# A helical minibinder against a bacterial DNA methyltransferase

The starting design is a 71-residue minibinder that lays its second and third helices against a largely helical, arginine-rich patch of a bacterial DNA methyltransferase. All structures and binding outcomes described here come from computation, not experiment.

Target sequence: MRGAKESKTKRARNLRSASTDAEGTLWYRLRARRLNGYKFVRQEPIGPYTVDFICREQRLVIEVDGGQHADSQPDAIRDKWLVDHNYRVLRFWNNDVTSNLVGVLETILTTLAEAPPHPDR

Starting binder: MTLAEKIFEYLVEKAKTKNEAMDIIDELLDLVEKEGKELGLSEEEVEKRKDIYFAIFMEALRSFVEWLEKQ

Predicted starting complex, target first:
């Protein structure tokens, strides 16, 4: 029983020391129109990129990033491309999602309440 | 074996990527909701059930991602 007890304790520590999966946490709140009826899609191809979440009708892309990015310039190029193609981009750190989910959701809702960019035909 | 461990084993069997595992979890949450409605639970109780199952599914997902990283 000592090994099972130690395994259980190590498992609990791993859950607390490992970051909660921020992408999954946010998706749970967005899926199935749970956020004020807006339709979000996960892992959607847009041009040369695959975005974490998008509400196409509101042209809103949401990206959840780890705290360790090796190169921030690809994010800037990606974001500029999306904005140039009439998408809005909200980017959150993993820590923002896991530590302040309410604030993240409020920011998303505030952005959704604004008029979306006018799409080209 | 805990439910989280059973879900983990299912993910290992059925998914090749984190994205596929998350798709499976979406399907499982839909089934939790459907089953709760069929049992006649209120909307509030259905949401509480989904919250409970979601926590279990995230434990399994974390284990699955760690397992993938070792492959």
């Amino acid at each position: 029983m000592r090994g099972a007890k130690e395994s259980k304790t190590k498992r609990a520590r791993n859950l607390r020391s490992a970051s909660t999966d921020a992408e999954g946490t946010l998706w749970y709140r967005l899926r199935a129109r749970r956020l004020n009826g807006y339709k979000f899609v996960r892992q959607e191809p847009i041009g040369p990129y695959t975005v974490d979440f998008i509400c196409r009708e509101q042209r809103l892309v949401i990206e959840v990033d780890g705290g360790q990015h090796a190169d921030s310039q690809p994010d800037a190029i990606r974001d500029k491309w999306l904005v140039d193609h009439n998408y809005r981009v909200l980017r959150f750190w993993n820590n923002d999602v896991t530590s302040n989910l309410v604030g993240v959701l409020e920011t998303i809702l505030t952005t959704l309440a604004e008029a979306p960019p006018h799409p080209d035909r | 074996m805990t439910l989280a461990e059973k879900i983990f084993e299912y993910l290992v069997e059925k998914a090749k990527t984190k994205n596929e595992a998350m798709d499976i979890i979406d399907e499982l949450l839909d089934l939790v909701e459907k089953e709760g409605k069929e049992l006649g639970l209120s909307e509030e109780e259905v949401e509480k059930r989904k919250d409970i199952y979601f926590a279990i599914f995230m434990e399994a997902l974390r284990s699955f991602v760690e397992w993938l990283e070792k492959q």

On binder helix 2, Asp23 pairs with target Arg42, Asp26 and Asp30 with target Arg31, and Lys18 with target Asp21 and Glu23. Binder Asn19 hydrogen-bonds to target Arg42 and Gln43, while binder Met22 and Leu29 rest against target Trp27 and Tyr28, respectively. On binder helix 3, Lys50, Asp51 and Phe54 gather around that same tyrosine, flanked by Glu47 at target Arg34 and Met58 at target Gly24.

Each candidate is built on the working design, the best so far, and compared with it.

## Asp23Gln and Asp51Gln

Two binder carboxylates become neutral amides: Asp23, which forms a salt bridge with target Arg42, and Asp51, which hydrogen-bonds to target Tyr28. The candidate is predicted to bind far worse and cannot be placed reliably on the target. Losing negative charge against so basic a surface is a plausible cause, though the two effects cannot be separated.

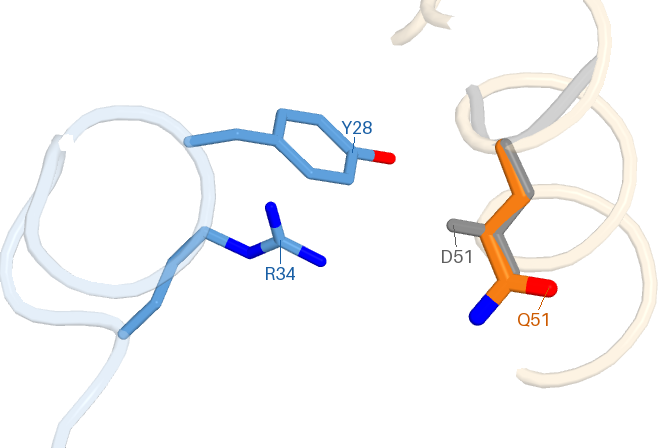
Asp51Gln overlaid on the earlier pose near target Tyr28 and Arg34, with the old side chain gray, the new one orange and target residues blue. Here and below, any dashes link polar atoms that lie close in one sampled model; the discussion ignores those that don't recur across predictions.

## Asp26Gln and Glu47Gln

Binder Asp26 engages target Trp27 through packing and a hydrogen bond, besides pairing with Arg31; binder Glu47 pairs with target Arg34. With glutamine at both positions, the candidate ranks lower. Its binding mode is uncertain. Glutamine can still form hydrogen bonds, but it probably makes a poorer partner for these arginines because it has no charge.

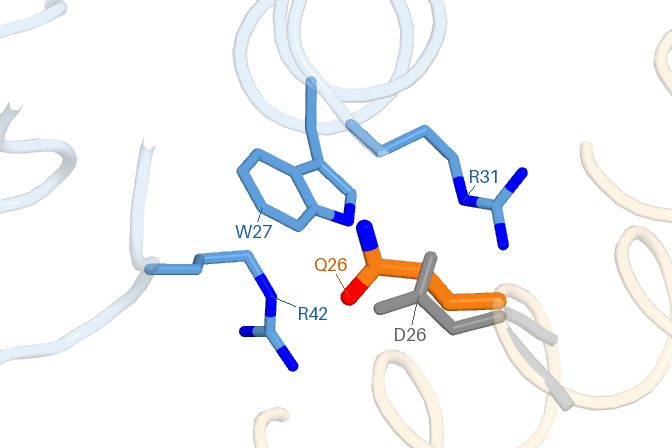
Asp26Gln overlaid on the earlier pose, with target Trp27, Arg31 and Arg42.

## Met58Gln and Glu69Asp

On binder helix 3, Met58 lies against target Gly24, while Glu69 has no lasting contact. Together the substitutions are expected to enhance affinity, and both enter the working design.

Gln58 hydrogen-bonds to target Thr25 and the backbone of Asp21, and binder Leu61 now also touches Asp21. Asp69 makes no steady contact in this model. The contacts therefore point to the amide, which has roughly methionine's reach but can satisfy polar groups, although neither substitution is tested alone.

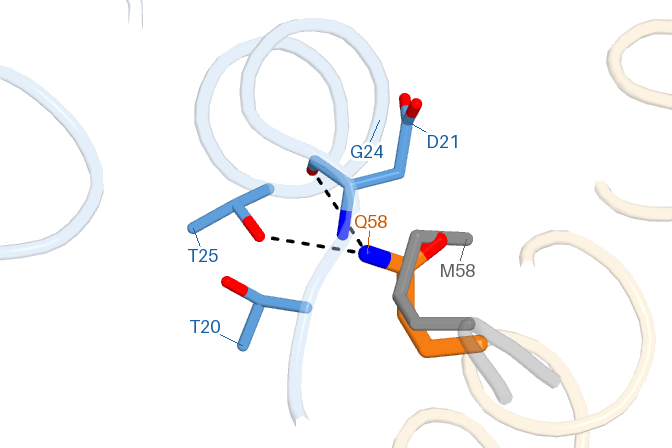
Met58Gln beside target Thr20, Asp21, Gly24 and Thr25.

## Asp26Thr and Gln58Arg

In the working design, Asp26 contacts target Trp27 and bridges to both Arg31 and Arg42, while Gln58 bonds to target Asp21 and Thr25. Replacing them with threonine and arginine puts the candidate far behind in the prediction, with no dependable pose. One substitution removes an acid and the other adds a long cation, so either could spoil the charge match.

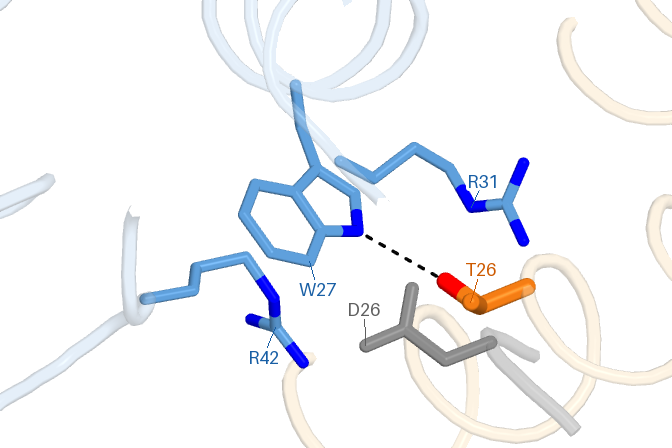
Asp26Thr with target Trp27, Arg31 and Arg42.

## Glu47Val

Valine replaces the binder glutamate that pairs with Arg34, in a target loop. The change is computed to be unfavorable, and no well-defined complex emerges. This single substitution shows that position 47 matters on its own, perhaps because a negative charge is useful where target Arg34 comes close to binder Lys50.

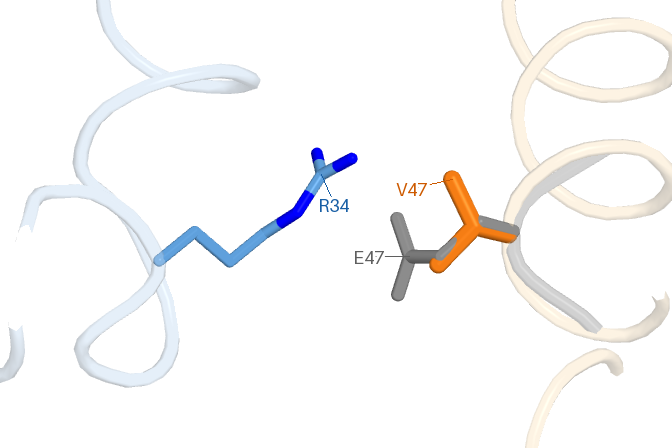
Glu47Val overlaid on the earlier pose beside target Arg34.

## Asn19Glu and Asp51Met

Binder Asn19 hydrogen-bonds to Arg42 and touches Gln43 on a target strand, and binder Asp51 bonds to target Tyr28. With glutamate and methionine in their places, the candidate ranks far lower. Its contacts cannot be assigned with confidence. Methionine cannot reproduce a carboxylate's hydrogen bonding, and glutamate lacks asparagine's donor group. Net charge is unchanged, which suggests that the placement of polar groups matters too.

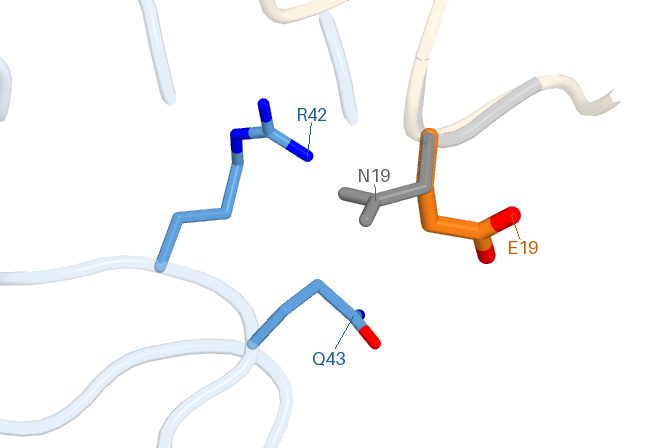
Asn19Glu overlaid on the earlier pose, with target Arg42 and Gln43.

## Glu47Arg and Phe54Trp

This candidate reverses the charge facing target Arg34 and enlarges the binder ring that rests on target Tyr28. It is expected to reduce affinity sharply, and the model settles on no clear arrangement. Repulsion between arginines, crowding by the indole, or both could be responsible.

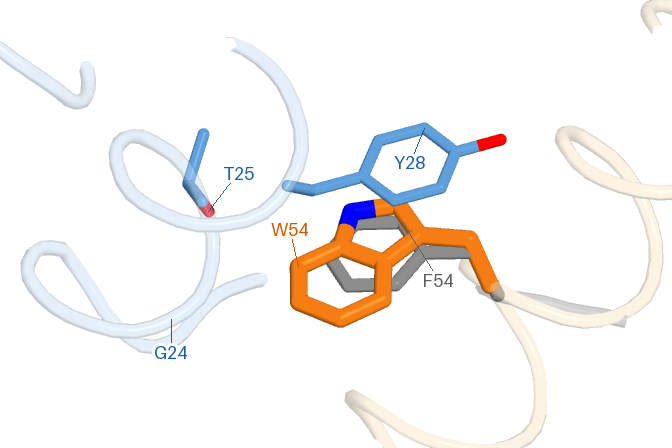
Phe54Trp overlaid on the earlier pose, with target Gly24, Thr25 and Tyr28.

## Phe54Met

Here only binder Phe54 changes, offering target Tyr28 a flexible thioether in place of a ring. The candidate is predicted to bind much worse. There is no trustworthy pose to inspect, but hydrophobicity alone appears insufficient: a flat, rigid face may fit the tyrosine better.

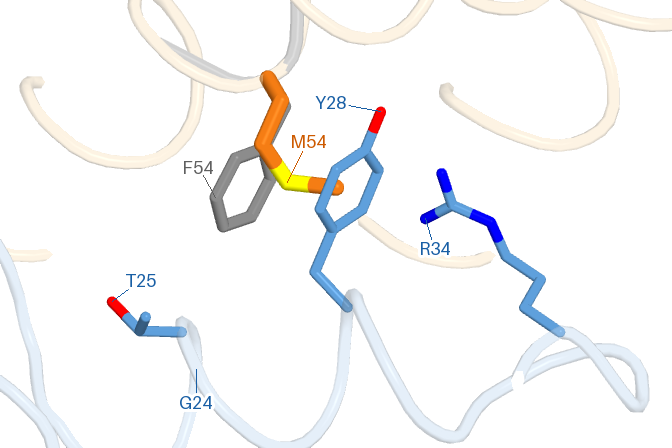
Phe54Met overlaid on the earlier pose, with target Gly24, Thr25, Tyr28 and Arg34.

## Asp23Tyr and Phe54Asn

Binder Asp23, the partner of target Arg42, becomes a bulky neutral residue, and binder Phe54, against target Tyr28, becomes a small amide. The pair is computed to be strongly unfavorable and leaves the binder's placement unresolved. The loss of a salt bridge and of ring packing may both contribute.

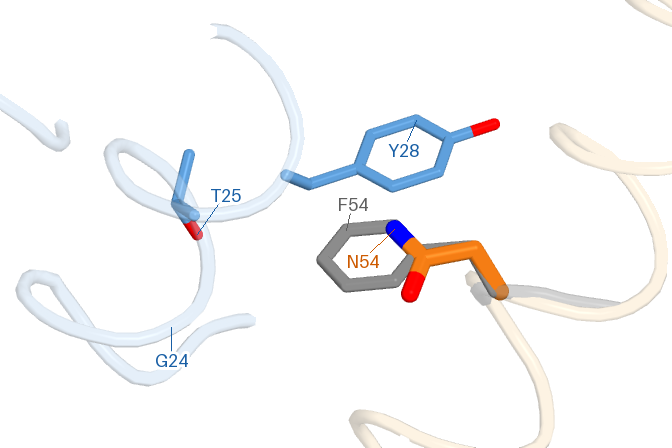
Phe54Asn overlaid on the earlier pose, with target Gly24, Thr25 and Tyr28.

## Glu47Ile

Isoleucine takes the place of the binder glutamate opposite target Arg34. The candidate comes out behind in the prediction, without a reliable bound structure. As with valine, a branched hydrocarbon presumably offers the arginine little, and such side chains also tend to suit helices less well.

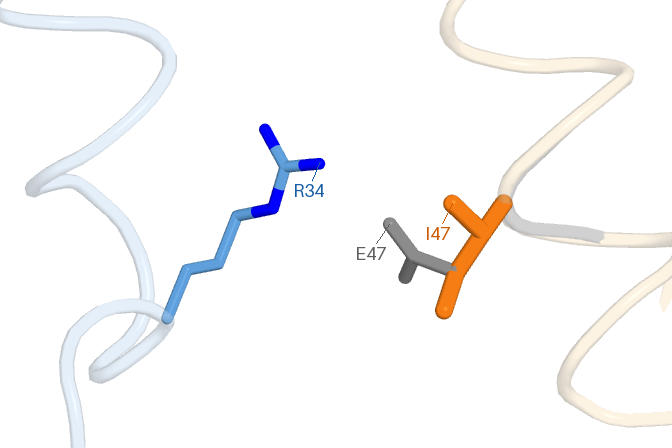
Glu47Ile overlaid on the earlier pose beside target Arg34.

## Phe54His

The binder's phenyl ring against target Tyr28 becomes a smaller, polar imidazole. This candidate is predicted to bind far better, and His54 joins Gln58 and Asp69 in the working design.

Histidine preserves the packing against Tyr28 and adds a hydrogen bond to the backbone of target Gly24. A compact ring that can also hydrogen-bond is the likely advantage, since methionine and asparagine have no ring and tryptophan is much larger.

Neighboring contacts shift as well. Binder Gln58 trades its bonds to target Asp21 and Thr25 for one to the backbone of Thr20, which binder Leu61 now touches. Binder Arg62 takes over from Lys18 as the salt-bridge partner of target Asp21. Some of the gain may come from this rearrangement.

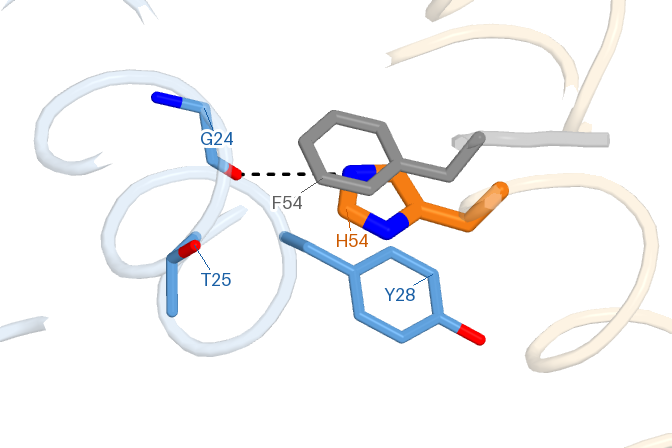
Phe54His with target Gly24, Thr25 and Tyr28.

## Lys48Arg and Phe57Ala

Neither Lys48 nor Phe57, both on binder helix 3, has a steady contact with the target. With arginine and alanine there, the candidate ranks far lower. The new residues also stay clear of the target, and the only added interaction is a like-charge approach of binder Lys50 to target Arg31. The contacts hardly explain so large a loss; removing the phenyl ring may weaken the binder's own packing.

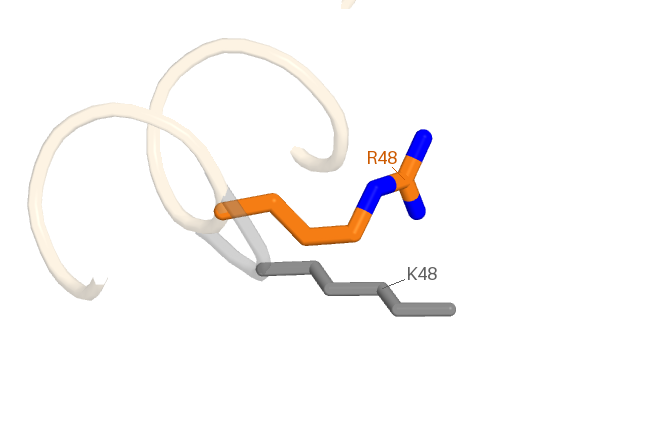
Lys48Arg, with no target residue near enough to be drawn.

## Glu47Asp

This substitution shortens the binder acid paired with target Arg34 by one methylene. Predicted affinity is about the same, and the working design keeps Glu47.

Asp47 loses the salt bridge and only grazes target Tyr28. Binder Lys50 gains packing on that tyrosine, while binder Asn19 loses a backbone hydrogen bond with target Arg42. Set beside valine and isoleucine, the result suggests that an acidic side chain here matters more than the direct ion pair.

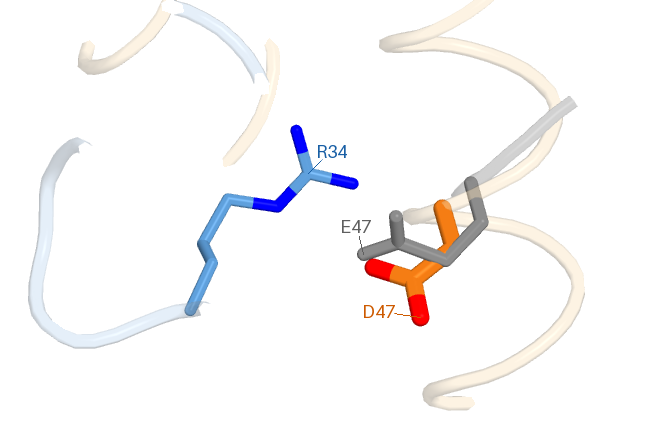
Glu47Asp with target Arg34.

## Lys50Met and Glu59Lys

Binder Lys50 makes a backbone hydrogen bond with target Tyr28 and sits near the like charge of Arg34; binder Glu59 has no regular partner on the target. The candidate ranks about level and is not carried forward.

Met50 keeps the backbone bond and removes the like-charge contact, Lys59 stays off the interface, and binder Met22 loses its contact with target Glu23. Any local relief may be offset by the charge reversal at position 59.

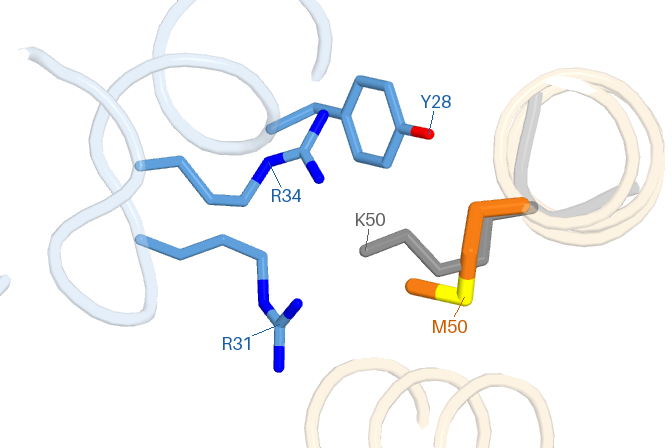
Lys50Met with target Tyr28, Arg31 and Arg34.

## Glu43Asp and Trp67Tyr

Glu43 and Trp67 lie toward opposite ends of binder helix 3, and neither engages the target consistently. Substituting a shorter acid and a smaller aromatic leaves predicted binding essentially unchanged, so the working design stands.

The replacements also remain outside the interface, which probably explains the tolerance. Binder Lys18 gains a hydrogen bond to target Thr20 and binder Lys50 leans on target Tyr28, without evident benefit.

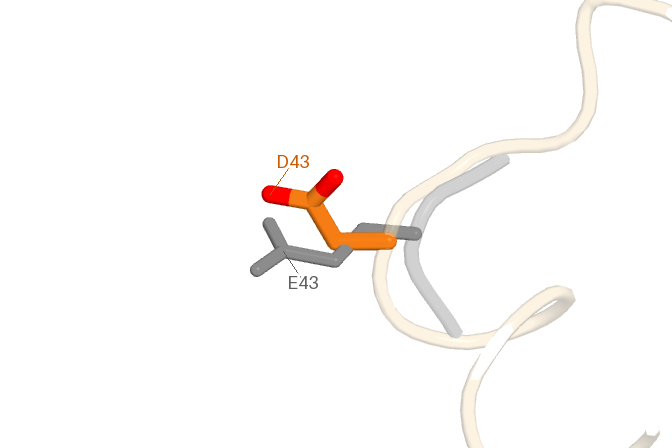
Glu43Asp, with no target residue close enough to appear.

## Asp69Ala

In the current working design, Asp69 lies against target Arg16 and forms a salt bridge with it. Trimmed to alanine, the candidate comes out about even in the prediction, and Asp69 is retained.

Ala69 still touches Arg16, while binder Glu66 takes up the salt bridge and also contacts target Arg13. Binder Asn19 loses its backbone bond with target Arg42, and binder Gln58 its packing on target Gly24. A neighboring acid can apparently stand in at this edge of the site.

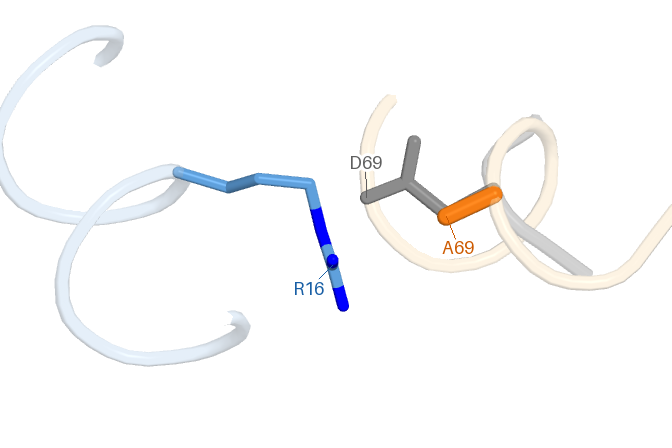
Asp69Ala with target Arg16.

## The resulting design

The best design overall carries Phe54His, Met58Gln and Glu69Asp. It is predicted to bind far better than the starting design, and its interface is modelled with confidence.

Final binder: MTLAEKIFEYLVEKAKTKNEAMDIIDELLDLVEKEGKELGLSEEEVEKRKDIYHAIFQEALRSFVEWLDKQ

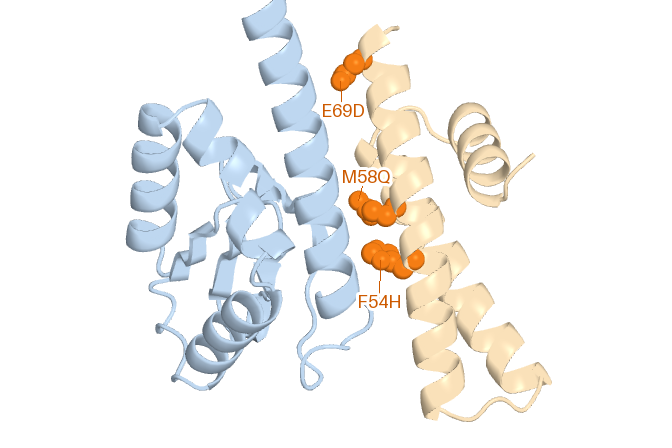
The whole final complex, with the target pale blue, the binder pale orange and the side chains changed by Phe54His, Met58Gln and Glu69Asp as orange spheres.

## What the target wants from a binder

The predictions favor a compact, hydrogen-bonding ring at binder position 54, where histidine meets both target Tyr28 and the backbone of Gly24. This is the only gain traced to a single substitution. Glutamine at position 58 appears to suit the polar stretch around target Thr20 and Asp21, though that evidence comes from paired substitutions.

They also favor acids facing the target's arginines: binder Asp23 at Arg42, Asp26 at Arg31, and glutamate or aspartate at position 47 near Arg34. Binder Asn19 and Asp51 supply hydrogen bonds to target Arg42 and Tyr28. Of these positions, only 47 is varied alone. Binder Met22 and Leu29 provide nonpolar packing, and Lys18, Asp30 and Arg62 add salt bridges, but none of them is tested.

The predictions argue against branched hydrocarbons at position 47, methionine at 54, and combinations that strip acids from the central interface. They also advise care with Lys48Arg and Phe57Ala together, although neither position steadily touches the target. There is more latitude at binder positions 43, 50, 59, 67 and 69, where the substitutions made on the best design leave predicted affinity about the same.